Substitutions in a minibinder against a 4Fe-4S dicluster protein

The target is a 4Fe-4S dicluster domain-containing protein from Paeniclostridium sordellii.

Target sequence: MIDNLGEKFKSKIKVDCTACKYCIPCPRGVNIPGCFEALNNASMFDDVESVKINMYKFIEENESDASMCIECGKCEAMCPQHINIIDKLKEVKYTFK

Starting binder: SKEDEELIEIAYEIMKIILDELVEIGIKNKKTTFEFFDLSQKVKDEFIKKVSKKPEVQLILRFLWFAIFLKAMKRFRKLLKKLKQ

This is the structural model for those sequences.
């Protein structure tokens, strides 16, 4: 049961982020782990609107959403998972437009 | 593993208790929906770290937390609406 559930969630994950926070602080204040959690939740629950209303909207209200990114690359240098953070933030922005 | 399954089941029941308490606290203290979300995220992070260090377990716990959180936020919004009446 748990093995099947874990594999199902893993197949739905858009970004393999562990929320380690090494990319924080972002010079523009992007909440990178929060943005990625929202993207993964939208995929796992197959419900972009619920995640937008109940999570991403609050990240936007705090001026820490993906639109704040200036593509400086500092976060990618710090990420131990080697995530293409800039490209994934573009996916976050598109997903919750 | 079987130990992880039992841990997750216990954590799930505790999450329901925690989020029920967070709704009550938020209503008592007249928190906004933003403030309720912010508190929930902080409590989630602390709780999940204490339950397990295994990334695969933490992933499942984050999913379960968000499912309960959606219900809790819906209830919180309904209770806030009643306070305005």
């Amino acid at each position: 049961m748990i093995d099947n559930l874990g594999e199902k969630f893993k197949s739905k994950i858009k970004v393999d982020c562990t929320a380690c926070k090494y990319c924080i602080p972002c010079p523009r204040g992007v909440n990178i782990p929060g943005c990625f959690e929202a993207l993964n939740n939208a995929s796992m629950f197959d419900d972009v609107e619920s995640v937008k209303i109940n999570m991403y909207k609050f990240i936007e209200e705090n001026e820490s959403d993906a639109s704040m990114c200036i593509e400086c690359g500092k976060c990618e240098a710090m990420c131990p998972q080697h995530i293409n953070i800039i490209d994934k933030l573009k996916e976050v922005k598109y997903t919750f437009k | 593993s079987k130990e992880d399954e039992e841990l997750i089941e216990i954590a799930y029941e505790i999450m329901k208790i925690i989020l029920d308490e967070l709704v009550e606290i938020g209503i008592k203290n007249k928190k906004t929906t933003f403030e309720f979300f912010d508190l929930s995220q902080k409590v989630k992070d602390e709780f999940i770290k204490k339950v397990s260090k295994k990334p695969e377990v933490q992933l499942i716990l984050r999913f379960l937390w968000f499912a309960i959180f959606l219900k809790a936020m819906k209830r919180f919004r309904k209770l806030l609406k009643k306070l305005k009446q």

All structures and outcomes here were predicted by a model, and none was measured.

1. K44R+R62S changed the starting design, our first baseline. K44 on binder helix 2 formed a salt bridge with target E37, and R62 on helix 3 grazed target T18, A19 and E37. The prediction came out about level, so the baseline stayed. R44 kept the bridge, as another long cation could, while S62 made no lasting contact.

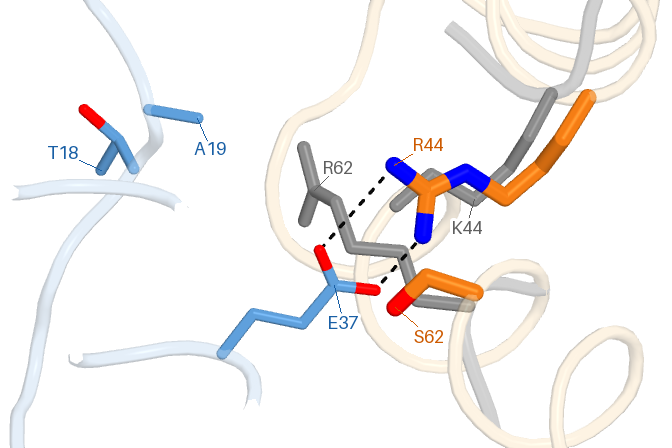
K44R+R62S near target T18, A19 and E37, with old side chains gray, new ones orange and target residues blue. These views use one predicted model apiece and draw its polar contacts as dashes; the text goes by what most predictions agree on, which may be fewer bonds.

2. Q41M+F69I replaced a helix 2 glutamine hydrogen-bonded to target E37 and a helix 3 ring resting on target N54. This mutant came out far behind, and the model could not place it reliably on the target. Methionine cannot donate that hydrogen bond and isoleucine covers less surface, but either substitution could have been responsible.

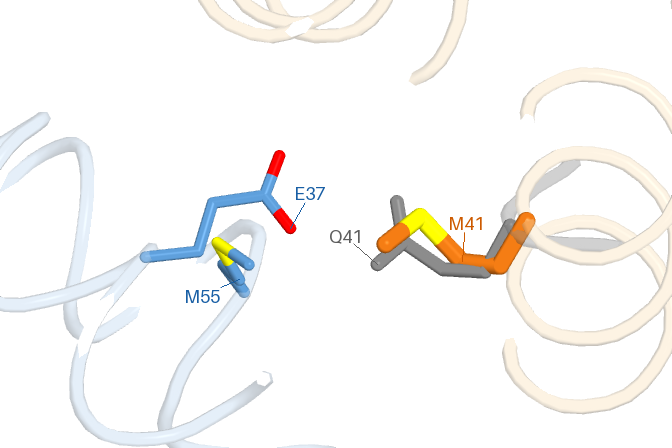
Q41M with target E37 and M55.

3. F37Q+M73L altered two binder residues lying against target F58, with F37 also touching target M55. The pair fell far behind in the prediction, leaving the docking uncertain. A polar amide probably suited this oily patch poorly, though the leucine may have contributed.

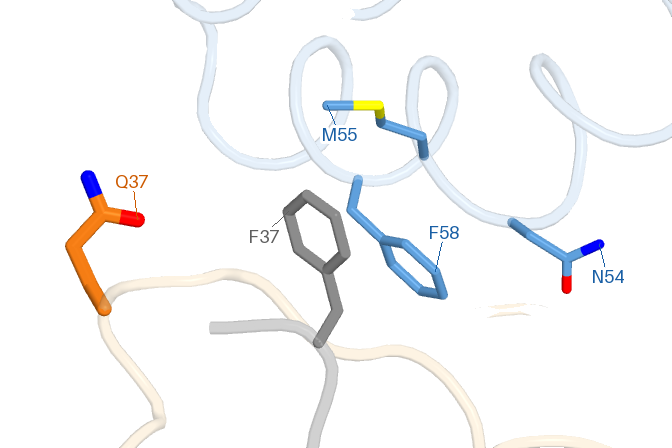
F37Q, laid onto the earlier design's pose, with target N54, M55 and F58.

4. T33E+D38N changed helix 2, where T33 touched target F58 and D38 had no regular partner. The mutant came out ahead and became the baseline. E33 still lay against F58, and N38 hydrogen-bonded to target N62. Binder F34 also gained target E61, and binder F37 gained target I59. Trading a charge for a hydrogen-bonding amide may have seated the helix better, but neither substitution was tested alone.

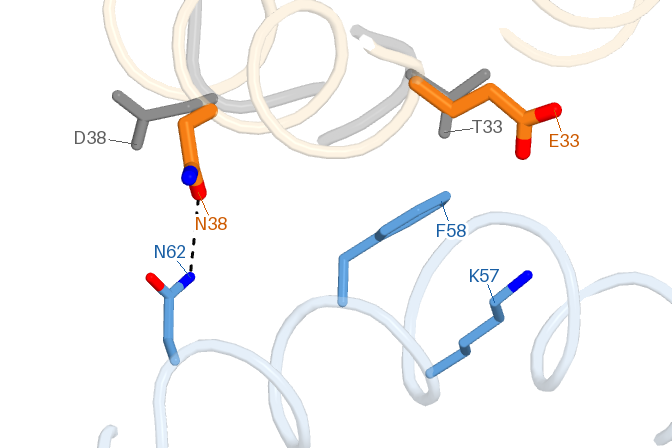
T33E+D38N with target K57, F58 and N62.

5. F34L+L59R replaced a helix 2 ring touching target F58, E61 and N62, and a helix 3 leucine touching target I13. The prediction put it ahead, and both substitutions were carried forward. L34 held on to F58 and E61, while R59 kept I13 and added a salt bridge to target D16. Arginine's greasy stem and charged tip plausibly suited that loop, although the leucine may share the credit.

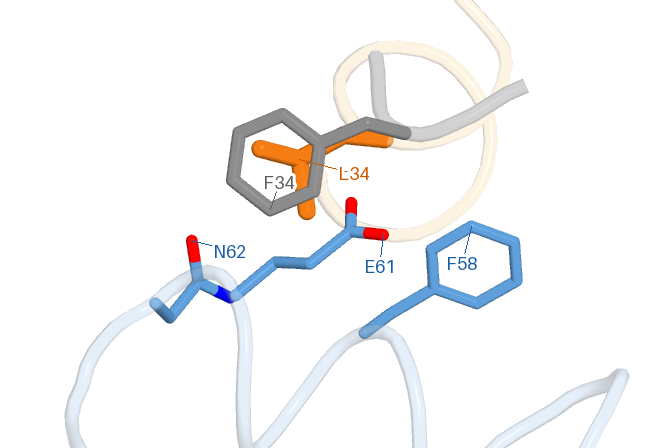
F34L with target F58, E61 and N62.

6. F63L shrank a helix 3 side chain nestled among target L5, F9, M44 and F45. It finished about even with the baseline and was not kept. Leucine retained only M44 and F45, suggesting that partial coverage of this hydrophobic patch could suffice.

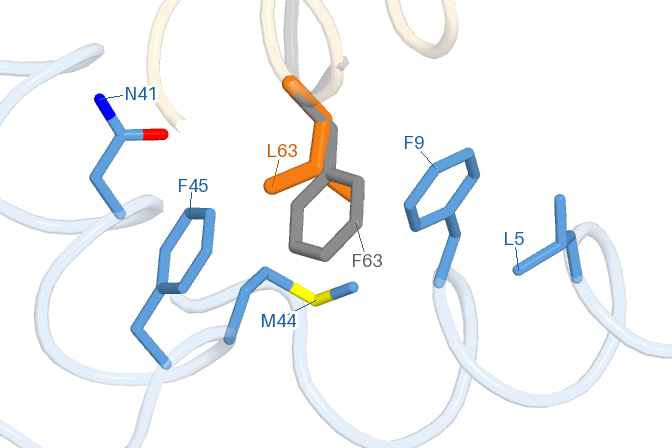
F63L with target L5, F9, N41, M44 and F45.

7. F37Y added a hydroxyl to the binder ring that sat against target M55, F58 and I59. The prediction hardly moved, and F37 stayed. Tyrosine lost I59 but still covered M55 and F58, apparently the more important partners.

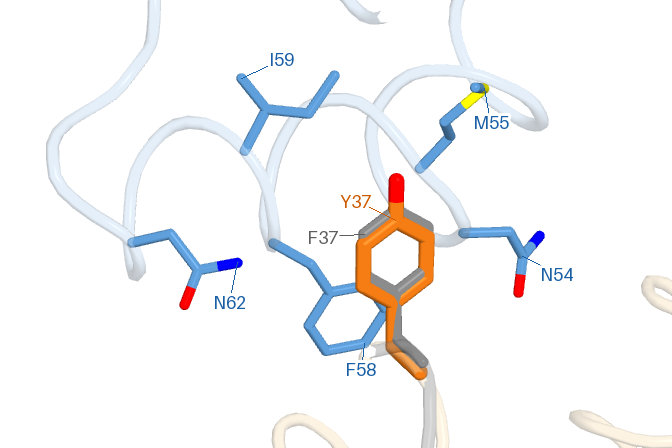
F37Y with target N54, M55, F58, I59 and N62.

8. N38H+F63W enlarged the binder's hydrogen-bonding partner for target N62 and its ring among target L5, F9, M44 and F45. The result came out far behind. H38 touched N62 without the hydrogen bond, W63 lost F9, and binder L34 lost target E61. Since leucine at 63 had given up F9 harmlessly, tryptophan's bulk or the missing hydrogen bond seemed the likelier cause.

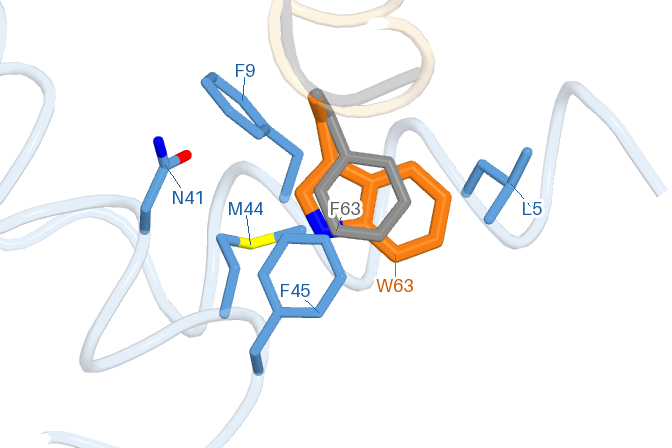
F63W with target L5, F9, N41, M44 and F45.

9. R77Y replaced a helix 3 arginine that hydrogen-bonded to target N54 and the backbone of target I53, close to the like charge of target K57. It came out behind in the prediction. Tyrosine found no stable contact, so those hydrogen bonds were probably worth more than any relief from repulsion.

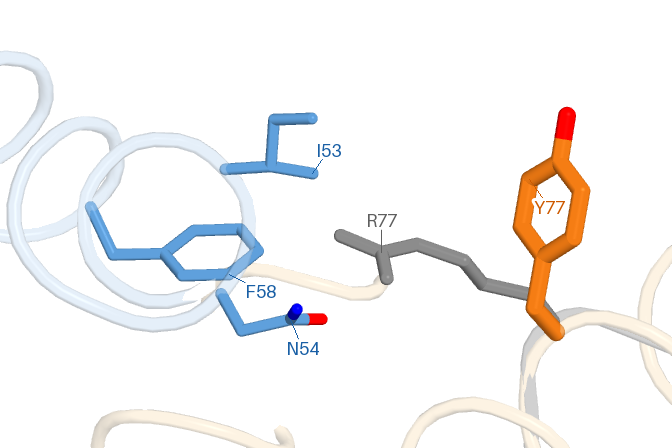
R77Y with target I53, N54 and F58.

10. L34Y+R77D changed the binder leucine on target F58 and E61 and the arginine bonded to target I53 and N54. The prediction left it far behind. Y34 kept its partners and added a hydrogen bond to target N62, but D77 engaged nothing consistently, and binder F37 lost target I59. Losing arginine's hydrogen bonds probably hurt again, though a cost from tyrosine could not be excluded.

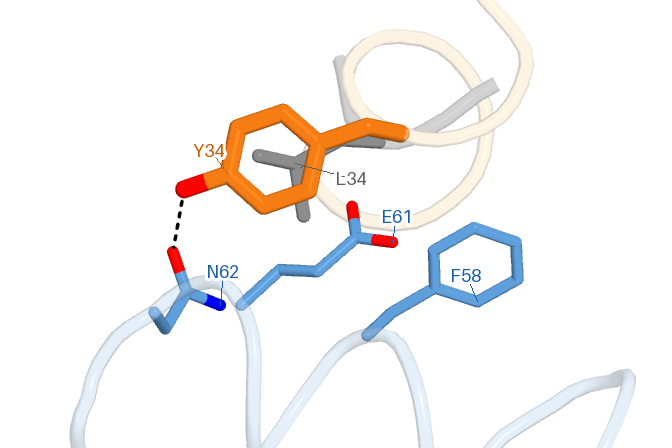
L34Y with target F58, E61 and N62.

11. F66L+R77A shortened two helix 3 residues: F66, which contacted target N41, F45, V51 and M55, and R77, which bonded to target I53 and N54. This mutant also landed far behind. L66 reached only N41 and F45, and A77 had no dependable partner. The losses in packing and hydrogen bonding may have added up.

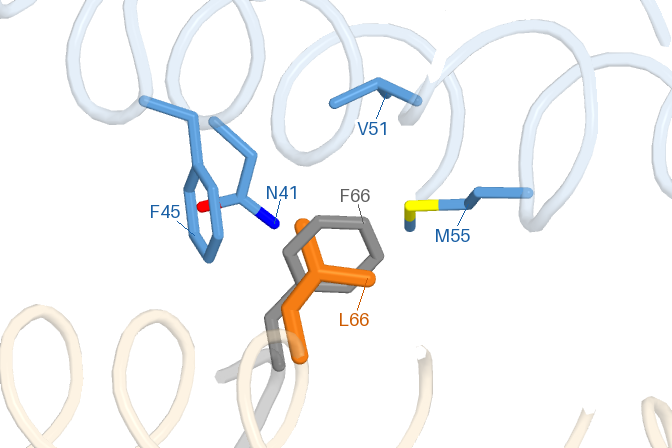
F66L with target N41, F45, V51 and M55.

12. F66L alone tested the binder ring spanning target N41, F45, V51 and M55. It came out behind, though by less than with R77A. Leucine again missed V51 and M55, suggesting that this site needed the ring's reach and that R77A had carried its own cost.

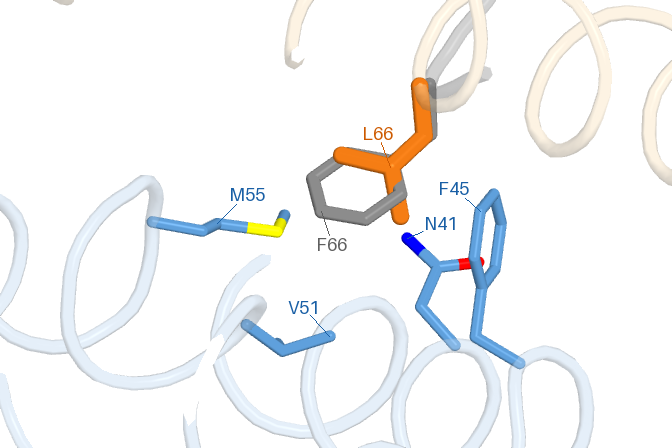
F66L alone with target N41, F45, V51 and M55.

13. I60T put a smaller, polar side chain on helix 3, where isoleucine leaned on target F9. The mutant came out ahead in the prediction and became the baseline. Threonine still touched F9, so the contacts did not explain the gain.

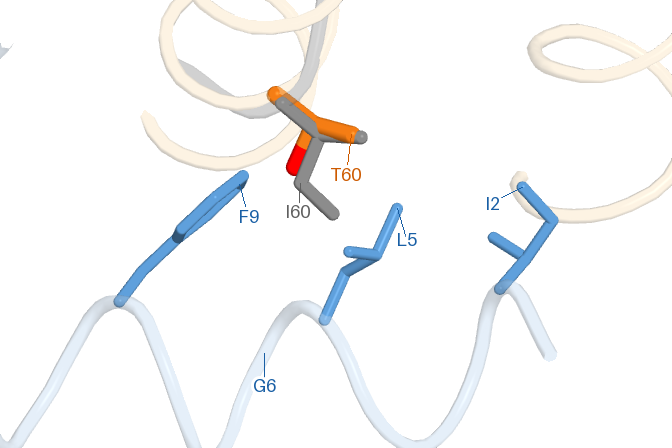
I60T with target I2, L5, G6 and F9.

14. E5R+F66L reversed a helix 1 charge beside target I2 and shortened the binder ring on target N41, F45, V51 and M55. Together they fell far behind. R5 still touched I2, while L66 once more lost V51 and M55. The drop exceeded that of F66L on the previous baseline, hinting at a cost from E5R that its contacts did not reveal.

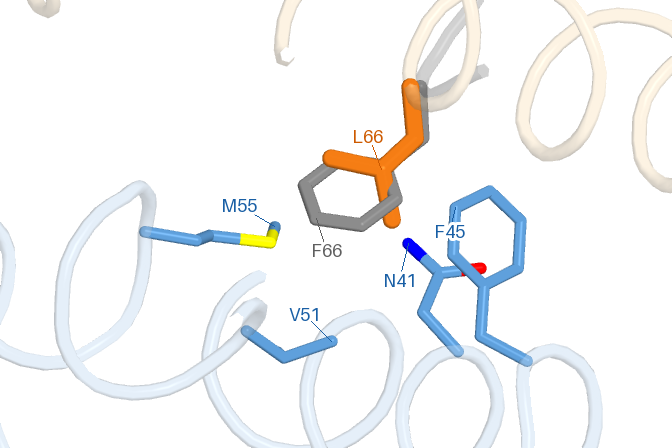
F66L, from E5R+F66L, with target N41, F45, V51 and M55.

15. R62K+F63M changed neighbors on helix 3. In this baseline, R62 hydrogen-bonded to the backbone of target T18 and lay against target E37, while F63 covered target L5, F9, M44 and F45. The prediction placed the mutant behind. K62 only brushed target T18, A19 and E37, and although M63 kept the ring's partners, binder T60 lost F9 and binder L70 lost F45. The helix may have shifted, but the cause was not isolated.

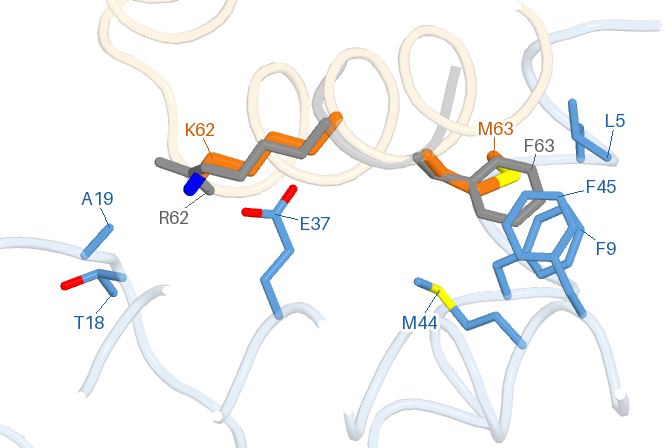
R62K+F63M with target L5, F9, T18, A19, E37, M44 and F45.

16. Y12L+K78E altered positions on binder helices 1 and 3 that had no persistent contact with the target. It came out level, and the baseline stood. Neither new residue engaged the target either, which probably explained the indifference.

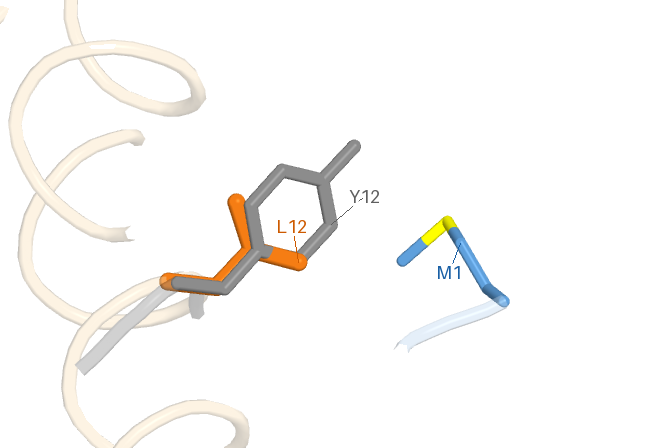
Y12L with target M1.

17. P55L+L70G replaced a helix 3 proline touching target T18 and a leucine lying on target F45 and N54. The prediction was essentially unchanged, and neither was kept. L55 still met T18, while G70 barely reached N54. Binder F63 gained target N40 and N41 and binder F66 gained N54, whereas binder I8 lost target I2 and binder F37 lost target I59. Repacking may have offset the missing side chain.

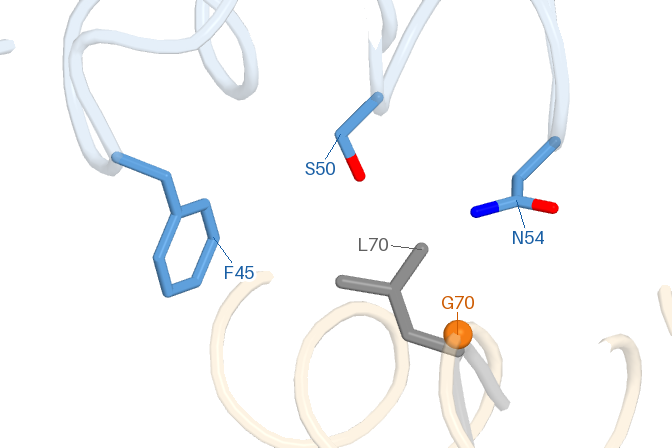
L70G with target F45, S50 and N54.

18. R62Y+M73T replaced the binder arginine on target T18 and E37 and the methionine on target F58. This pair came out behind. Y62 touched target A19 instead, T73 touched target N54, and binder R77 lost its hydrogen bond to the backbone of target I53. Serine at 62 had been tolerated earlier, so the changes around 73 were plausible culprits, though tyrosine's bulk could also have mattered.

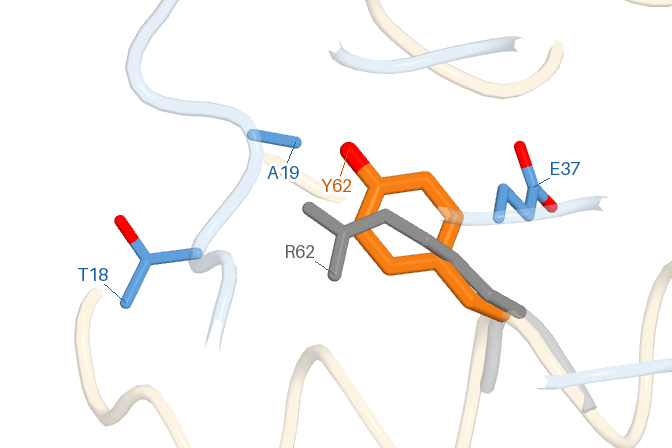
R62Y with target T18, A19 and E37.

19. L34V+D45Q changed the helix 2 leucine on target F58 and E61 and the aspartate salt-bridged to target K21. The mutant roughly tied with the baseline and was set aside. V34 kept both partners and Q45 hydrogen-bonded to K21, although binder F69 lost target N54. A smaller hydrophobe and a neutral acceptor apparently served about as well.

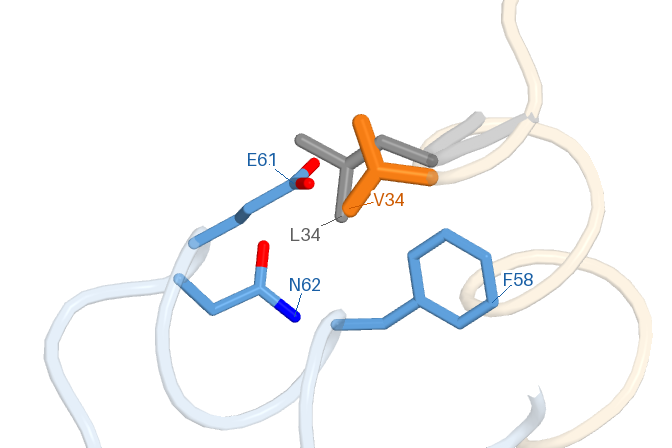
L34V with target F58, E61 and N62.

The best design was mutant 13, carrying T33E+F34L+D38N+L59R+I60T. It came out far ahead of the start, with a confidently predicted interface.

Final binder: SKEDEELIEIAYEIMKIILDELVEIGIKNKKTELEFFNLSQKVKDEFIKKVSKKPEVQRTLRFLWFAIFLKAMKRFRKLLKKLKQ

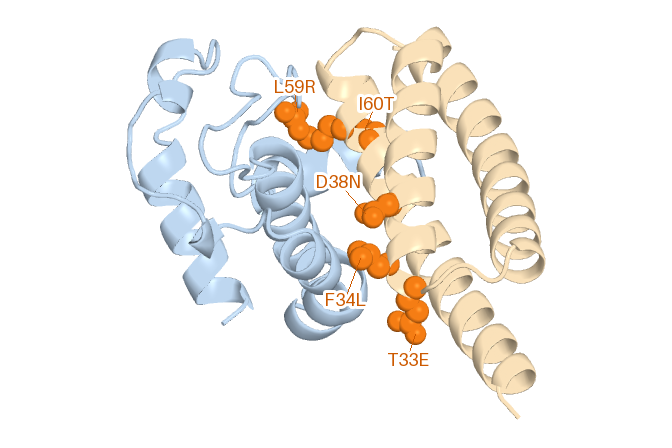
The final complex, with the target pale blue, the binder pale orange and side chains that differ from the start as orange spheres.

For this target, the predictions favored hydrophobic packing from binder helices 2 and 3, edged with polar contacts. Single substitutions gave the clearest evidence. Binder position 66 did better with phenylalanine, reaching target V51 and M55, and 77 with arginine, bonding to target I53 and N54. At binder 60, threonine beat isoleucine beside target F9. Binder 37 accepted either phenylalanine or tyrosine against target M55 and F58, and binder 63 accepted phenylalanine or leucine against target M44 and F45.

Paired substitutions gave more tentative support to binder E33 and a modest hydrophobe at 34 beside target F58, binder N38 facing target N62, and binder R59 facing target D16. Lysine or arginine at binder 44 suited target E37, and aspartate or glutamine at binder 45 suited target K21.

The predictions argued most clearly against shrinking binder F66 or replacing binder R77. They also gave reason for caution with a polar amide at 37, tryptophan at 63 and changes to binder Q41, F69 or M73, although each of those was tested only alongside another substitution.